# A nanobody against a nucleotidyltransferase domain, mutation by mutation

The starting design was a 118-residue nanobody modelled against a nucleotidyltransferase domain protein from the Terrabacteria group. The structures and binding outcomes here are all computed predictions, with no experimental measurement behind them.

Target sequence: MKGGVFMVYSISDLKNLIIPIIKKYKAENAILFGSHARNQATSDSDIDLIVIGGNTFDPTDIFAIAEDLYEQSGKKVDVYEINEINENTPLYFSIMKEGIRLE

Starting design: EVQLVESGGRLVRTGGSLRLSCAASGSTFSSYDFGWFRQAPGKEREVVALIRRRLGLTWHADFVKGRFTISRDNAKNTVYLQMNSLKPEDTAVYYCAAVRANRSPFYWGQGTQVTVSS

Predicted starting complex, target first:
Amino acid sequence: MKGGVFMVYSISDLKNLIIPIIKKYKAENAILFGSHARNQATSDSDIDLIVIGGNTFDPTDIFAIAEDLYEQSGKKVDVYEINEINENTPLYFSIMKEGIRLE
Amino acid sequence: EVQLVESGGRLVRTGGSLRLSCAASGSTFSSYDFGWFRQAPGKEREVVALIRRRLGLTWHADFVKGRFTISRDNAKNTVYLQMNSLKPEDTAVYYCAAVRANRSPFYWGQGTQVTVSS
């Protein structure tokens, strides 16, 4: 049985979940995107997160962040680092338009 | 449990090119993110490049940017590292790694030796 929450997290719930975990790994900030950012998430939706890691951030820690988030929430979380996102792509523009900075 | 086998490492001259392959088996390839790491003698293993299962995203370390390109072929269950403009500093054992989304630890191959001669 997968350990998981069958409810849709609010943005406030996501902030309370996510901010302490990214700070544990010394990341500067995060941007929520995808269905949760569009207010279109269902109970089966993954959480899509971009970490703004900064100069001291180890980019392989995005996987540890995802694991910690999964263990605390039961939700699948796709975690990316901002430098994976090319500024001249449709994905970049979509994130800039619809992304929610969690601060 | 995904199983990874690297191949393609060999001796090449400075300025040469080489393509490494990582064949994945034993689990669903499309559910994994992949990376190439390397370890030179007496040094810690370091990340070279990452490729994600979604969105076509890749990341490359600054020391290989513009020279190395990671890619994946989901039909062949294979991850590649195209290595151009090779330098003696690129000499290392190169390891393929797989990470299932939301899970740690990494799954590692046995590595393939790349040696770049001056």
């Amino acid at each position: 049985m997968k350990g998981g929450v069958f409810m849709v997290y609010s943005i406030s719930d996501l902030k309370n979940l996510i901010i302490p975990i990214i700070k544990k790994y010394k990341a500067e900030n995060a941007i929520l995107f995808g269905s949760h950012a569009r207010n279109q998430a269902t109970s089966d939706s993954d959480i899509d997160l971009i970490v703004i890691g900064g100069n001291t951030f180890d980019p392989t820690d995005i996987f540890a962040i995802a694991e910690d988030l999964y263990e605390q929430s039961g939700k699948k979380v796709d975690v990316y680092e901002i430098n994976e996102i090319n500024e001249n792509t449709p994905l970049y523009f979509s994130i800039m338009k619809e992304g929610i900075r969690l601060e | 449990e995904v199983q990874l086998v690297e191949s393609g490492g060999r001796l090449v001259r400075t300025g040469g090119s080489l393509r490494l392959s990582c064949a994945a088996s034993g689990s669903t390839f499309s559910s994994y993110d992949f990376g190439w790491f390397r370890q030179a003698p007496g040094k810690e293993r370091e990340v070279v490049a990452l490729i994600r299962r979604r969105l076509g995203l890749t990341w490359h370390a600054d020391f290989v940017k513009g020279r190395f390109t990671i890619s994946r072929d989901n039909a062949k269950n294979t991850v590649y590292l195209q290595m151009n403009s090779l330098k003696p500093e690129d000499t290392a054992v190169y390891y393929c790694a797989a990470v299932r989304a939301n899970r740690s630890p990494f799954y590692w191959g046995q590595g393939t030796q790349v040696t770049v001669s001056s």

Residues are numbered sequentially along each chain, not by an antibody scheme.

The nanobody sat across helices and strands of the target. Its Asp33, Leu50, Arg52, Val99 and Phe106, drawn from all three binding loops (CDRs), surrounded the target's helical Phe63. Framework residues Phe37 and Val47 rested on target Thr60.

CDR2 faced an acidic surface: binder Arg52 paired with target Glu84, Arg53 with target Asp78, and Arg54 with target Asp48 and Asp78. Binder Leu55 and Leu57 covered target Tyr80 and Leu91, while binder Trp59 met target Pro59 and Asn83. In CDR3, Asn102 lay against target Lys76 and Val77, Arg103 against target Tyr70, and Ser104 against target Glu67. This was the first working design, the best design available at any given point.

## Trial 1: Positions 33 and 53

The binder was changed by two mutations, aspartate 33 to isoleucine and arginine 53 to histidine, and a large predicted impairment followed. Asp33 in CDR1 had touched target Phe63, and Arg53 in CDR2 had formed a salt bridge with target Asp78. Histidine, shorter and mostly neutral, would probably replace that bridge poorly. However, the variant could not be placed confidently, and neither mutation could be singled out.

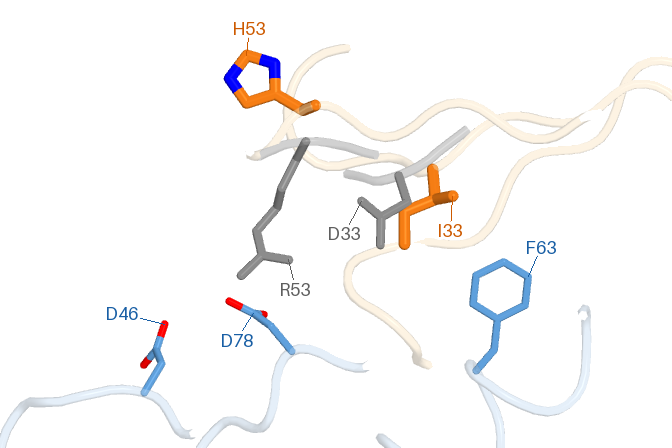
Aspartate 33 to isoleucine and arginine 53 to histidine, with old side chains gray, new ones orange, and target Asp46, Phe63 and Asp78 blue. Dashes in these pictures mark polar contacts in a single prediction; the discussion ignores those that don't recur across predictions.

## Trial 2: Positions 54 and 102

With arginine 54 to tyrosine and asparagine 102 to aspartate, the binder was expected to bind far less avidly. Arg54 in CDR2 had bridged to target Asp48 and Asp78, and Asn102 had hydrogen-bonded to the backbone of target Val77. No reliable pose emerged. Both mutations made the binder more negative beside an acidic patch, but their effects could not be separated.

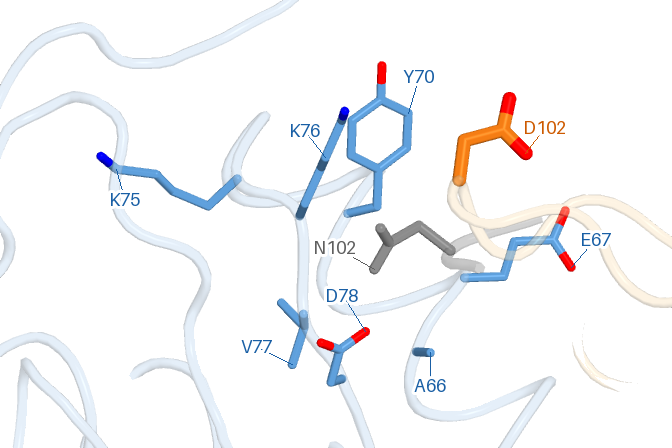
Asparagine 102 to aspartate, laid onto the earlier pose near target Lys76, Val77 and Asp78.

## Trial 3: Positions 54 and 101

In the variant carrying arginine 54 to lysine and alanine 101 to proline, the modelled hold on the target was about unchanged. Lysine kept the positive charge and the bridge to target Asp78, but gave up target Asp48 and Tyr80. In CDR3, Ala101 had only grazed target Asp78, and proline made no lasting contact. Hydrogen bonds from binder Asn102 and Ser104 also disappeared, so the contacts left the even outcome unexplained. The variant was not adopted.

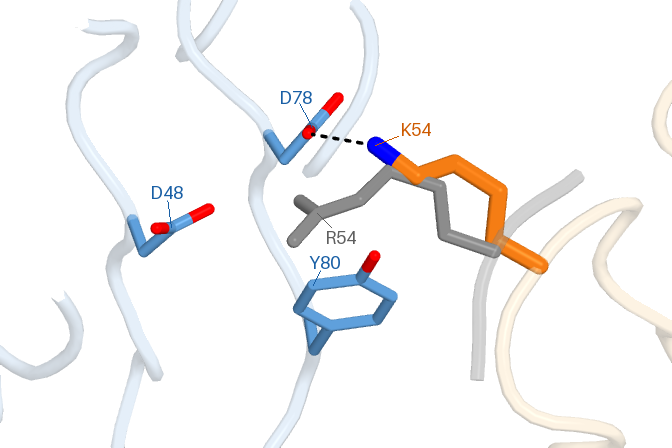
Arginine 54 to lysine beside target Asp48, Asp78 and Tyr80.

## Trial 4: Position 54

For arginine 54 to isoleucine, the computed verdict was that binding hardly changed. Isoleucine cannot form salt bridges, and it leaned on target Glu84 instead of the two aspartates. The nanobody also took a different pose, so this did not show that isoleucine suited the original acidic site. The working design kept arginine.

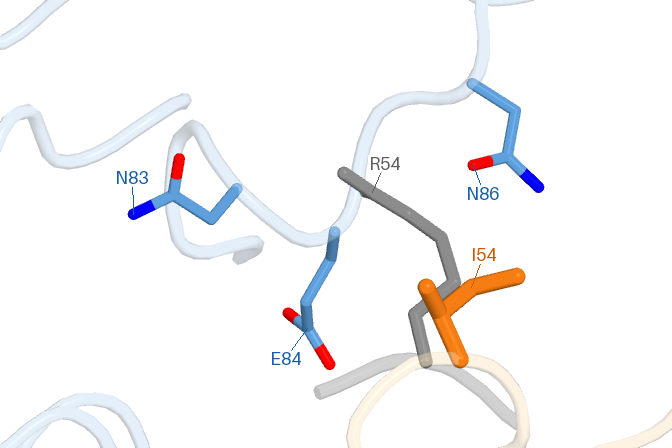
Arginine 54 to isoleucine, with the old binder laid onto the new pose near target Asn83, Glu84 and Asn86.

## Trial 5: Positions 104 and 106

The call for serine 104 to glycine with phenylalanine 106 to glycine was that predicted binding went down. These CDR3 mutations removed a hydroxyl that had bonded to target Glu67 and a ring that had rested on target Phe63. The resulting pose was uncertain. Either lost contact could have mattered, as could the flexibility that glycines add to a loop.

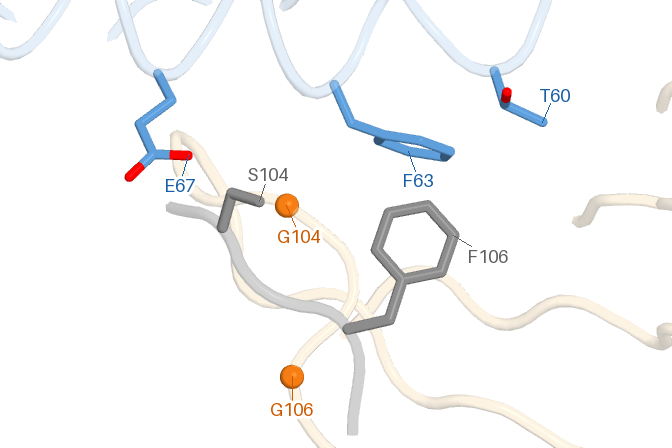
Serine 104 and phenylalanine 106 each changed to glycine, near target Thr60, Phe63 and Glu67.

## Trial 6: Position 103

With arginine 103 to methionine applied, predicted binding was greatly reduced. Arg103 had lain against target Tyr70, on a helix that also carries Glu67 and Glu71. Methionine offers a long side chain without the charge, which suggested that attraction to this acidic helix mattered. There was no dependable pose in which to check that idea.

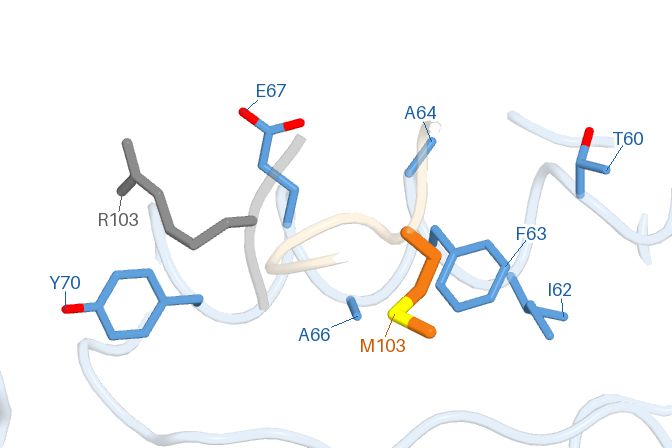
Arginine 103 to methionine, laid onto the earlier pose near target Phe63, Glu67 and Tyr70.

## Trial 7: Position 104

Changing serine 104 to arginine had essentially no net effect on predicted binding. Serine had sat snugly against target Glu67 and hydrogen-bonded to it, whereas arginine merely brushed it. Placing opposite charges near each other did not produce a salt bridge, which also needs suitable geometry. Serine stayed.

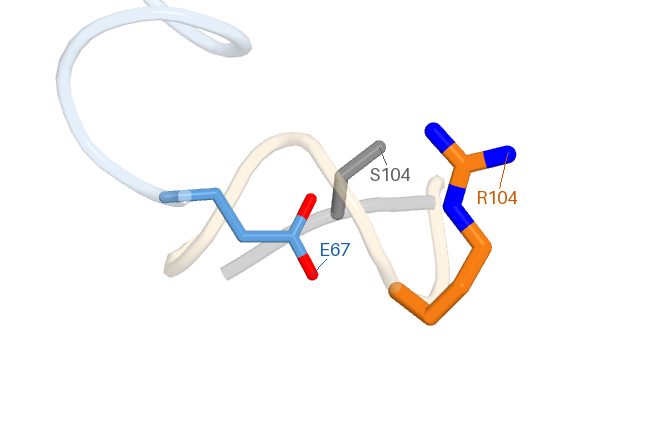
Serine 104 to arginine beside target Glu67.

## Trial 8: Position 54

With arginine 54 to tyrosine alone, the binder was predicted to bind much less avidly, and its placement was unresolved. A rigid, neutral ring cannot reproduce arginine's bridges to target Asp48 and Asp78, though lost charge could not be the whole explanation, given the isoleucine result. This mutation was sufficient for a loss like that in trial 2, leaving the effect of binder Asp102 unknown.

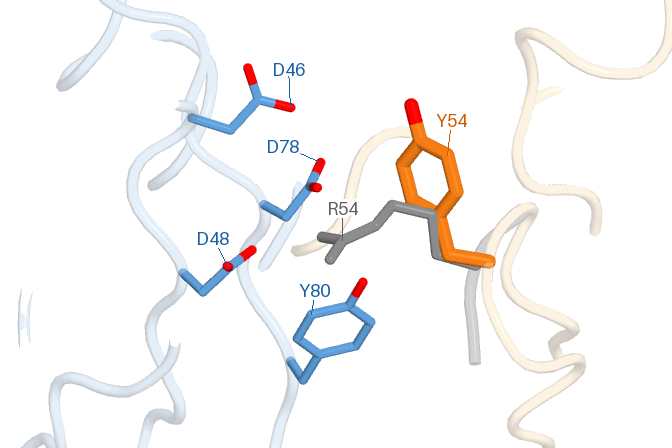
Arginine 54 to tyrosine, laid onto the earlier pose near target Asp48, Asp78 and Tyr80.

## Trial 9: Positions 52 and 103

In the variant combining arginine 52 to tyrosine with arginine 103 to serine, the computed hold was far weaker. Arg52 had touched target Phe63 and Tyr80, hydrogen-bonded to the backbone of target Val79, and paired with target Glu84. Tyrosine seemed unlikely to do all of that. Yet serine also removed the long side chain lying on target Tyr70, and no trustworthy structure distinguished the two losses.

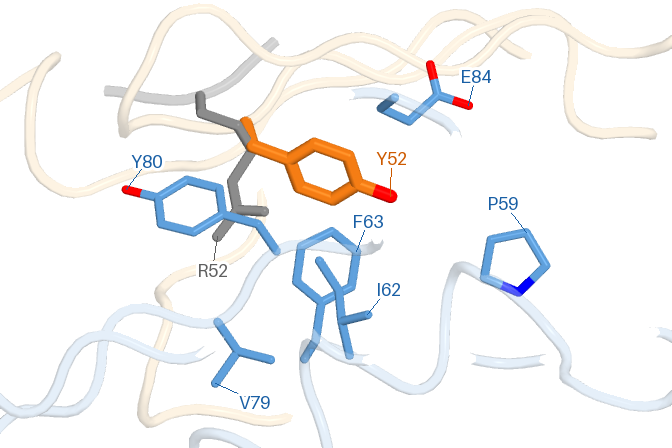
Arginine 52 to tyrosine among target Phe63, Val79, Tyr80 and Glu84.

## Trial 10: Position 54

Arginine 54 to glycine was judged strongly detrimental to predicted binding, and gave no convincing pose. Glycine left nothing to reach target Asp48, Asp78 or Tyr80. Unlike isoleucine, it also offered no side chain for packing elsewhere, and it may have loosened CDR2.

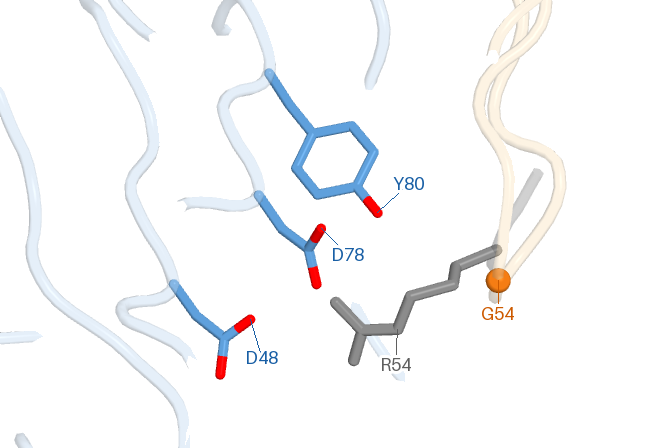
Arginine 54 to glycine near target Asp48, Asp78 and Tyr80.

## Trial 11: Position 54

For arginine 54 to proline, the prediction was that binding fell sharply. Proline could supply neither the bridges to the target's aspartates nor the hydrogen bond to its Tyr80. It also restricts the backbone, so it may have distorted CDR2 in a way that lysine and isoleucine did not. The modelled complex was too uncertain to tell.

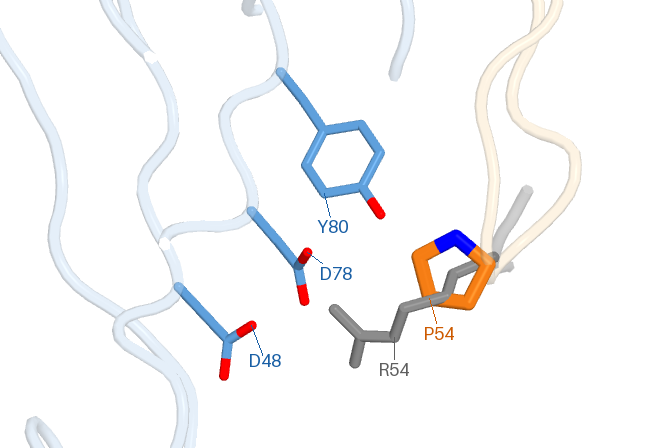
Arginine 54 to proline near target Asp48, Asp78 and Tyr80.

## Trial 12: Position 102

With asparagine 102 to phenylalanine applied, predicted binding was greatly enhanced. This CDR3 position lost its hydrogen bond to the backbone of target Val77, but the ring kept contact with target Lys76 and Val77 and extended to Asp78. Even charged residues offer carbon surfaces to pack against, and covering more of this stretch plausibly outweighed the lost bond. The variant became the working design, carrying Phe102 forward.

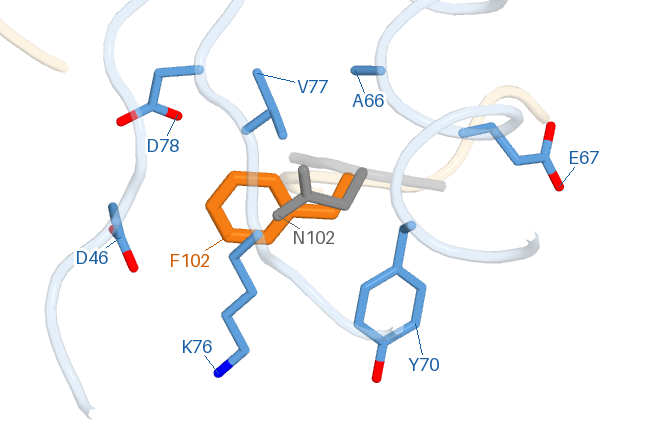
Asparagine 102 to phenylalanine near target Tyr70, Lys76, Val77 and Asp78.

## Trial 13: Position 52

The new working design was changed by arginine 52 to alanine, and a severe predicted impairment followed, with no credible pose. A methyl group could hardly span target Phe63 and Tyr80, and could not bond to target Val79 or Glu84. This single mutation pointed to Arg52 as an anchor, without showing which of its interactions mattered most.

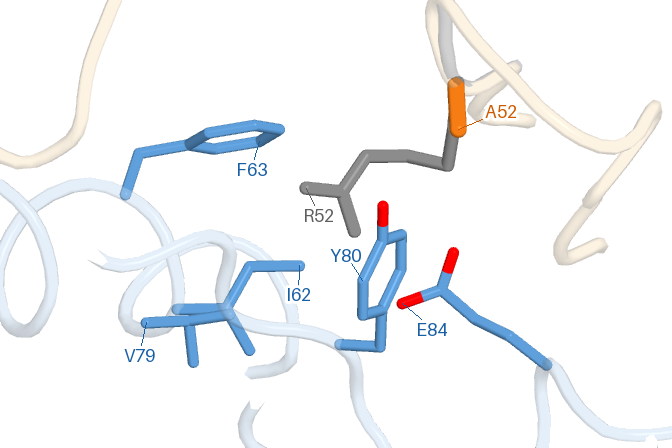
Arginine 52 to alanine, laid onto the earlier pose among target Phe63, Val79, Tyr80 and Glu84.

## Trial 14: Positions 54 and 102

With arginine 54 to histidine and phenylalanine 102 to tyrosine, the binder was expected to bind far less tightly. In this working design, Arg54 bridged only to target Asp78, while Phe102 covered target Lys76 through Asp78. Histidine may have fitted the acidic site poorly, or tyrosine's hydroxyl may have been hard to accommodate. The variant found no clear placement, and the cause remained open.

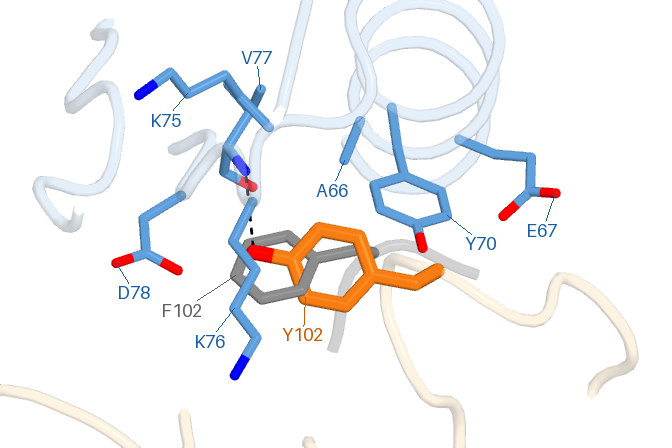
Phenylalanine 102 to tyrosine near target Lys76, Val77 and Asp78.

## Trial 15: Positions 52 and 104

In the variant with arginine 52 to asparagine and serine 104 to arginine, the predicted hold was much weaker and the pose unreliable. Asparagine lacks the reach and charge that Arg52 brought to target Glu84, making it the likelier cause after trial 13. Arg104 had been tolerated earlier, but Ser104 now held target Glu67 through a backbone hydrogen bond as well, so that tolerance might not have carried over.

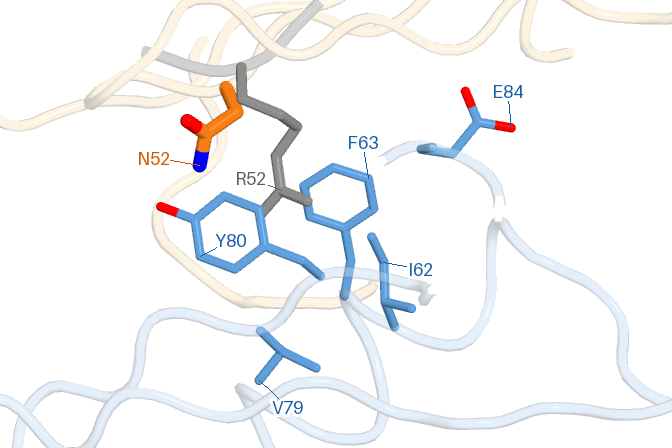
Arginine 52 to asparagine among target Phe63, Val79, Tyr80 and Glu84.

## Trial 16: Positions 99 and 102

For valine 99 to leucine with phenylalanine 102 to leucine, the computed verdict was a heavy loss of binding. Both CDR3 positions stayed hydrophobic, which suggested that shape mattered. Leu99 might have crowded target Phe63, or Leu102 might have covered target Lys76 through Asp78 less well than a flat ring. No firm pose settled the question.

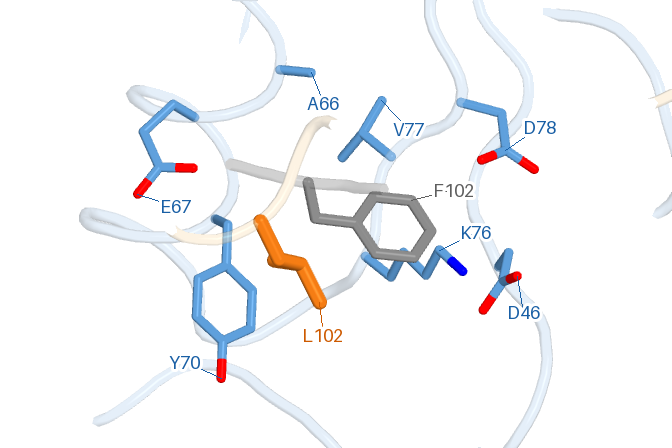
Phenylalanine 102 to leucine near target Lys76, Val77 and Asp78.

## Trial 17: Positions 102 and 103

The call for phenylalanine 102 to leucine with arginine 103 to valine was that predicted binding dropped steeply. The complex could not be modelled with confidence. Arg103 had only skimmed target Phe63 and Glu67 in this working design, which made the lost ring a tempting explanation. However, Leu102 was never tried alone, and replacing Arg103 had been costly in trial 6.

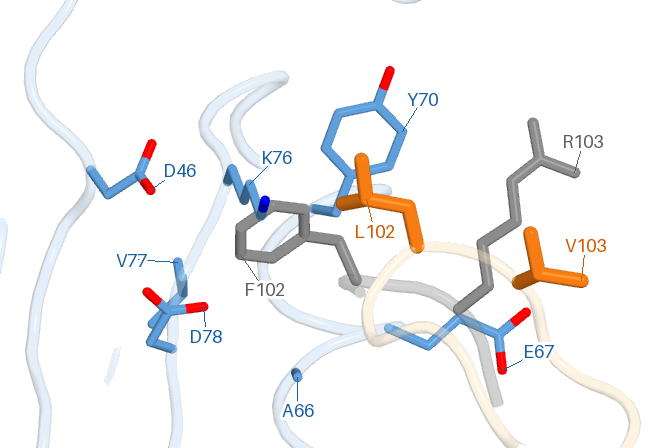
Phenylalanine 102 to leucine and arginine 103 to valine near target Glu67, Tyr70, Lys76 and Asp78.

## Trial 18: Positions 57 and 105

With leucine 57 to alanine and proline 105 to serine applied, predicted binding was greatly enhanced. In CDR2, Ala57 kept contact with target Tyr80 and Glu84 but released target Ile85 and Leu91. In CDR3, Pro105 had scarcely reached target Glu67, and serine had no consistent partner.

The gains appeared elsewhere. Binder Thr58 formed a backbone-to-backbone hydrogen bond with target Glu84, binder Leu50 reached target Pro59, and binder Ser104 met target Phe63, which binder Arg52 no longer touched. A smaller side chain or a freer backbone may have let the loops settle better, though neither mutation was isolated. Both entered the working design.

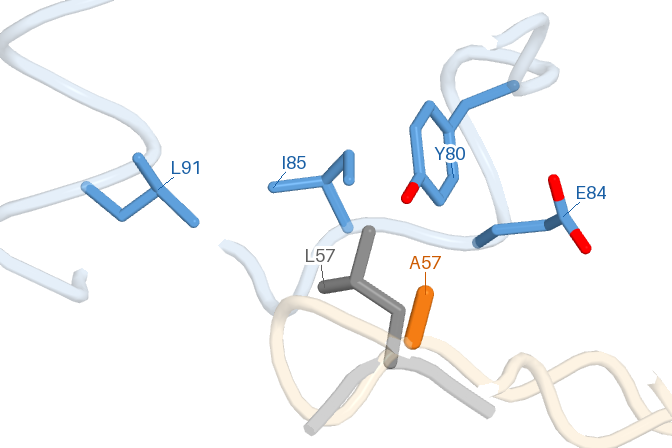
Leucine 57 to alanine beside target Tyr80, Glu84, Ile85 and Leu91.

## Trial 19: Position 53

Changing arginine 53 to isoleucine impaired predicted binding. The salt bridge to target Asp78 disappeared, isoleucine found no stable contact, and neighbouring binder Arg54 lost its hydrogen bond to target Tyr80. New packing by binder Arg52 on target Phe63 and binder Ser104 on target Ala64 apparently did not compensate. Arg53 was retained.

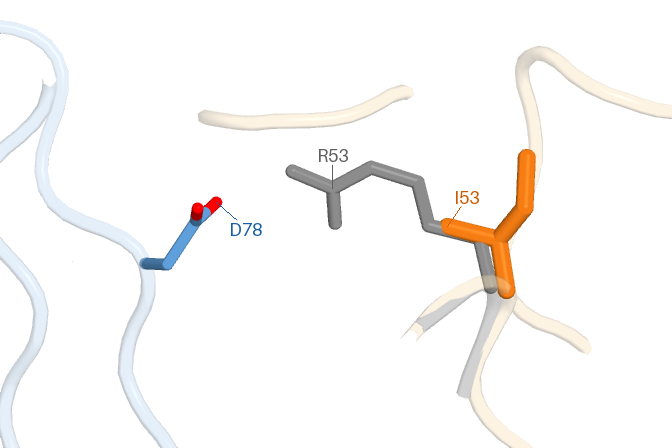
Arginine 53 to isoleucine beside target Asp78.

## The final design and what this target wants

The best design came from trial 18 and was predicted to bind far better than the start. It carried leucine 57 to alanine, asparagine 102 to phenylalanine and proline 105 to serine.

Final design: EVQLVESGGRLVRTGGSLRLSCAASGSTFSSYDFGWFRQAPGKEREVVALIRRRLGATWHADFVKGRFTISRDNAKNTVYLQMNSLKPEDTAVYYCAAVRAFRSSFYWGQGTQVTVSS

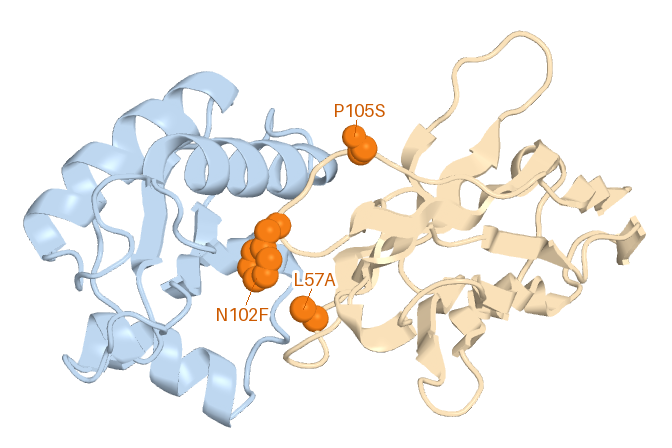
The final complex, with the target pale blue, the binder pale orange, and side chains that differ from the start as orange spheres.

The predictions favored a positively charged CDR2 against the target's acidic surface, with binder Arg52 reaching target Val79 and Glu84, Arg53 pairing with target Asp78, and Arg54 with target Asp48 and Asp78. Position 54 tolerated lysine (alongside Pro101) or isoleucine (in another pose), but neither was an improvement.

In CDR3, they favored phenylalanine at 102 against target Lys76 through Asp78, and arginine at 103, which in the final model lay on target Glu67 and Tyr70 and bridged to Glu71. Binder Ser104 bonded to target Glu67, though arginine was tolerated there in the starting design. Binder Ala57 and Ser105 were favored as a pair. The final interface also retained binder Asp33, Leu50, Val99 and Phe106 around target Phe63, and the framework contacts with target Thr60, although none of these was tested alone.

The predictions argued against trimming binder Arg52, against hydrophobic replacements such as Ile53 or Met103, and against tyrosine, glycine or proline at 54. Tyrosine or leucine at 102 and glycines at 104 and 106 were disfavored more tentatively, because they appeared only in double mutants.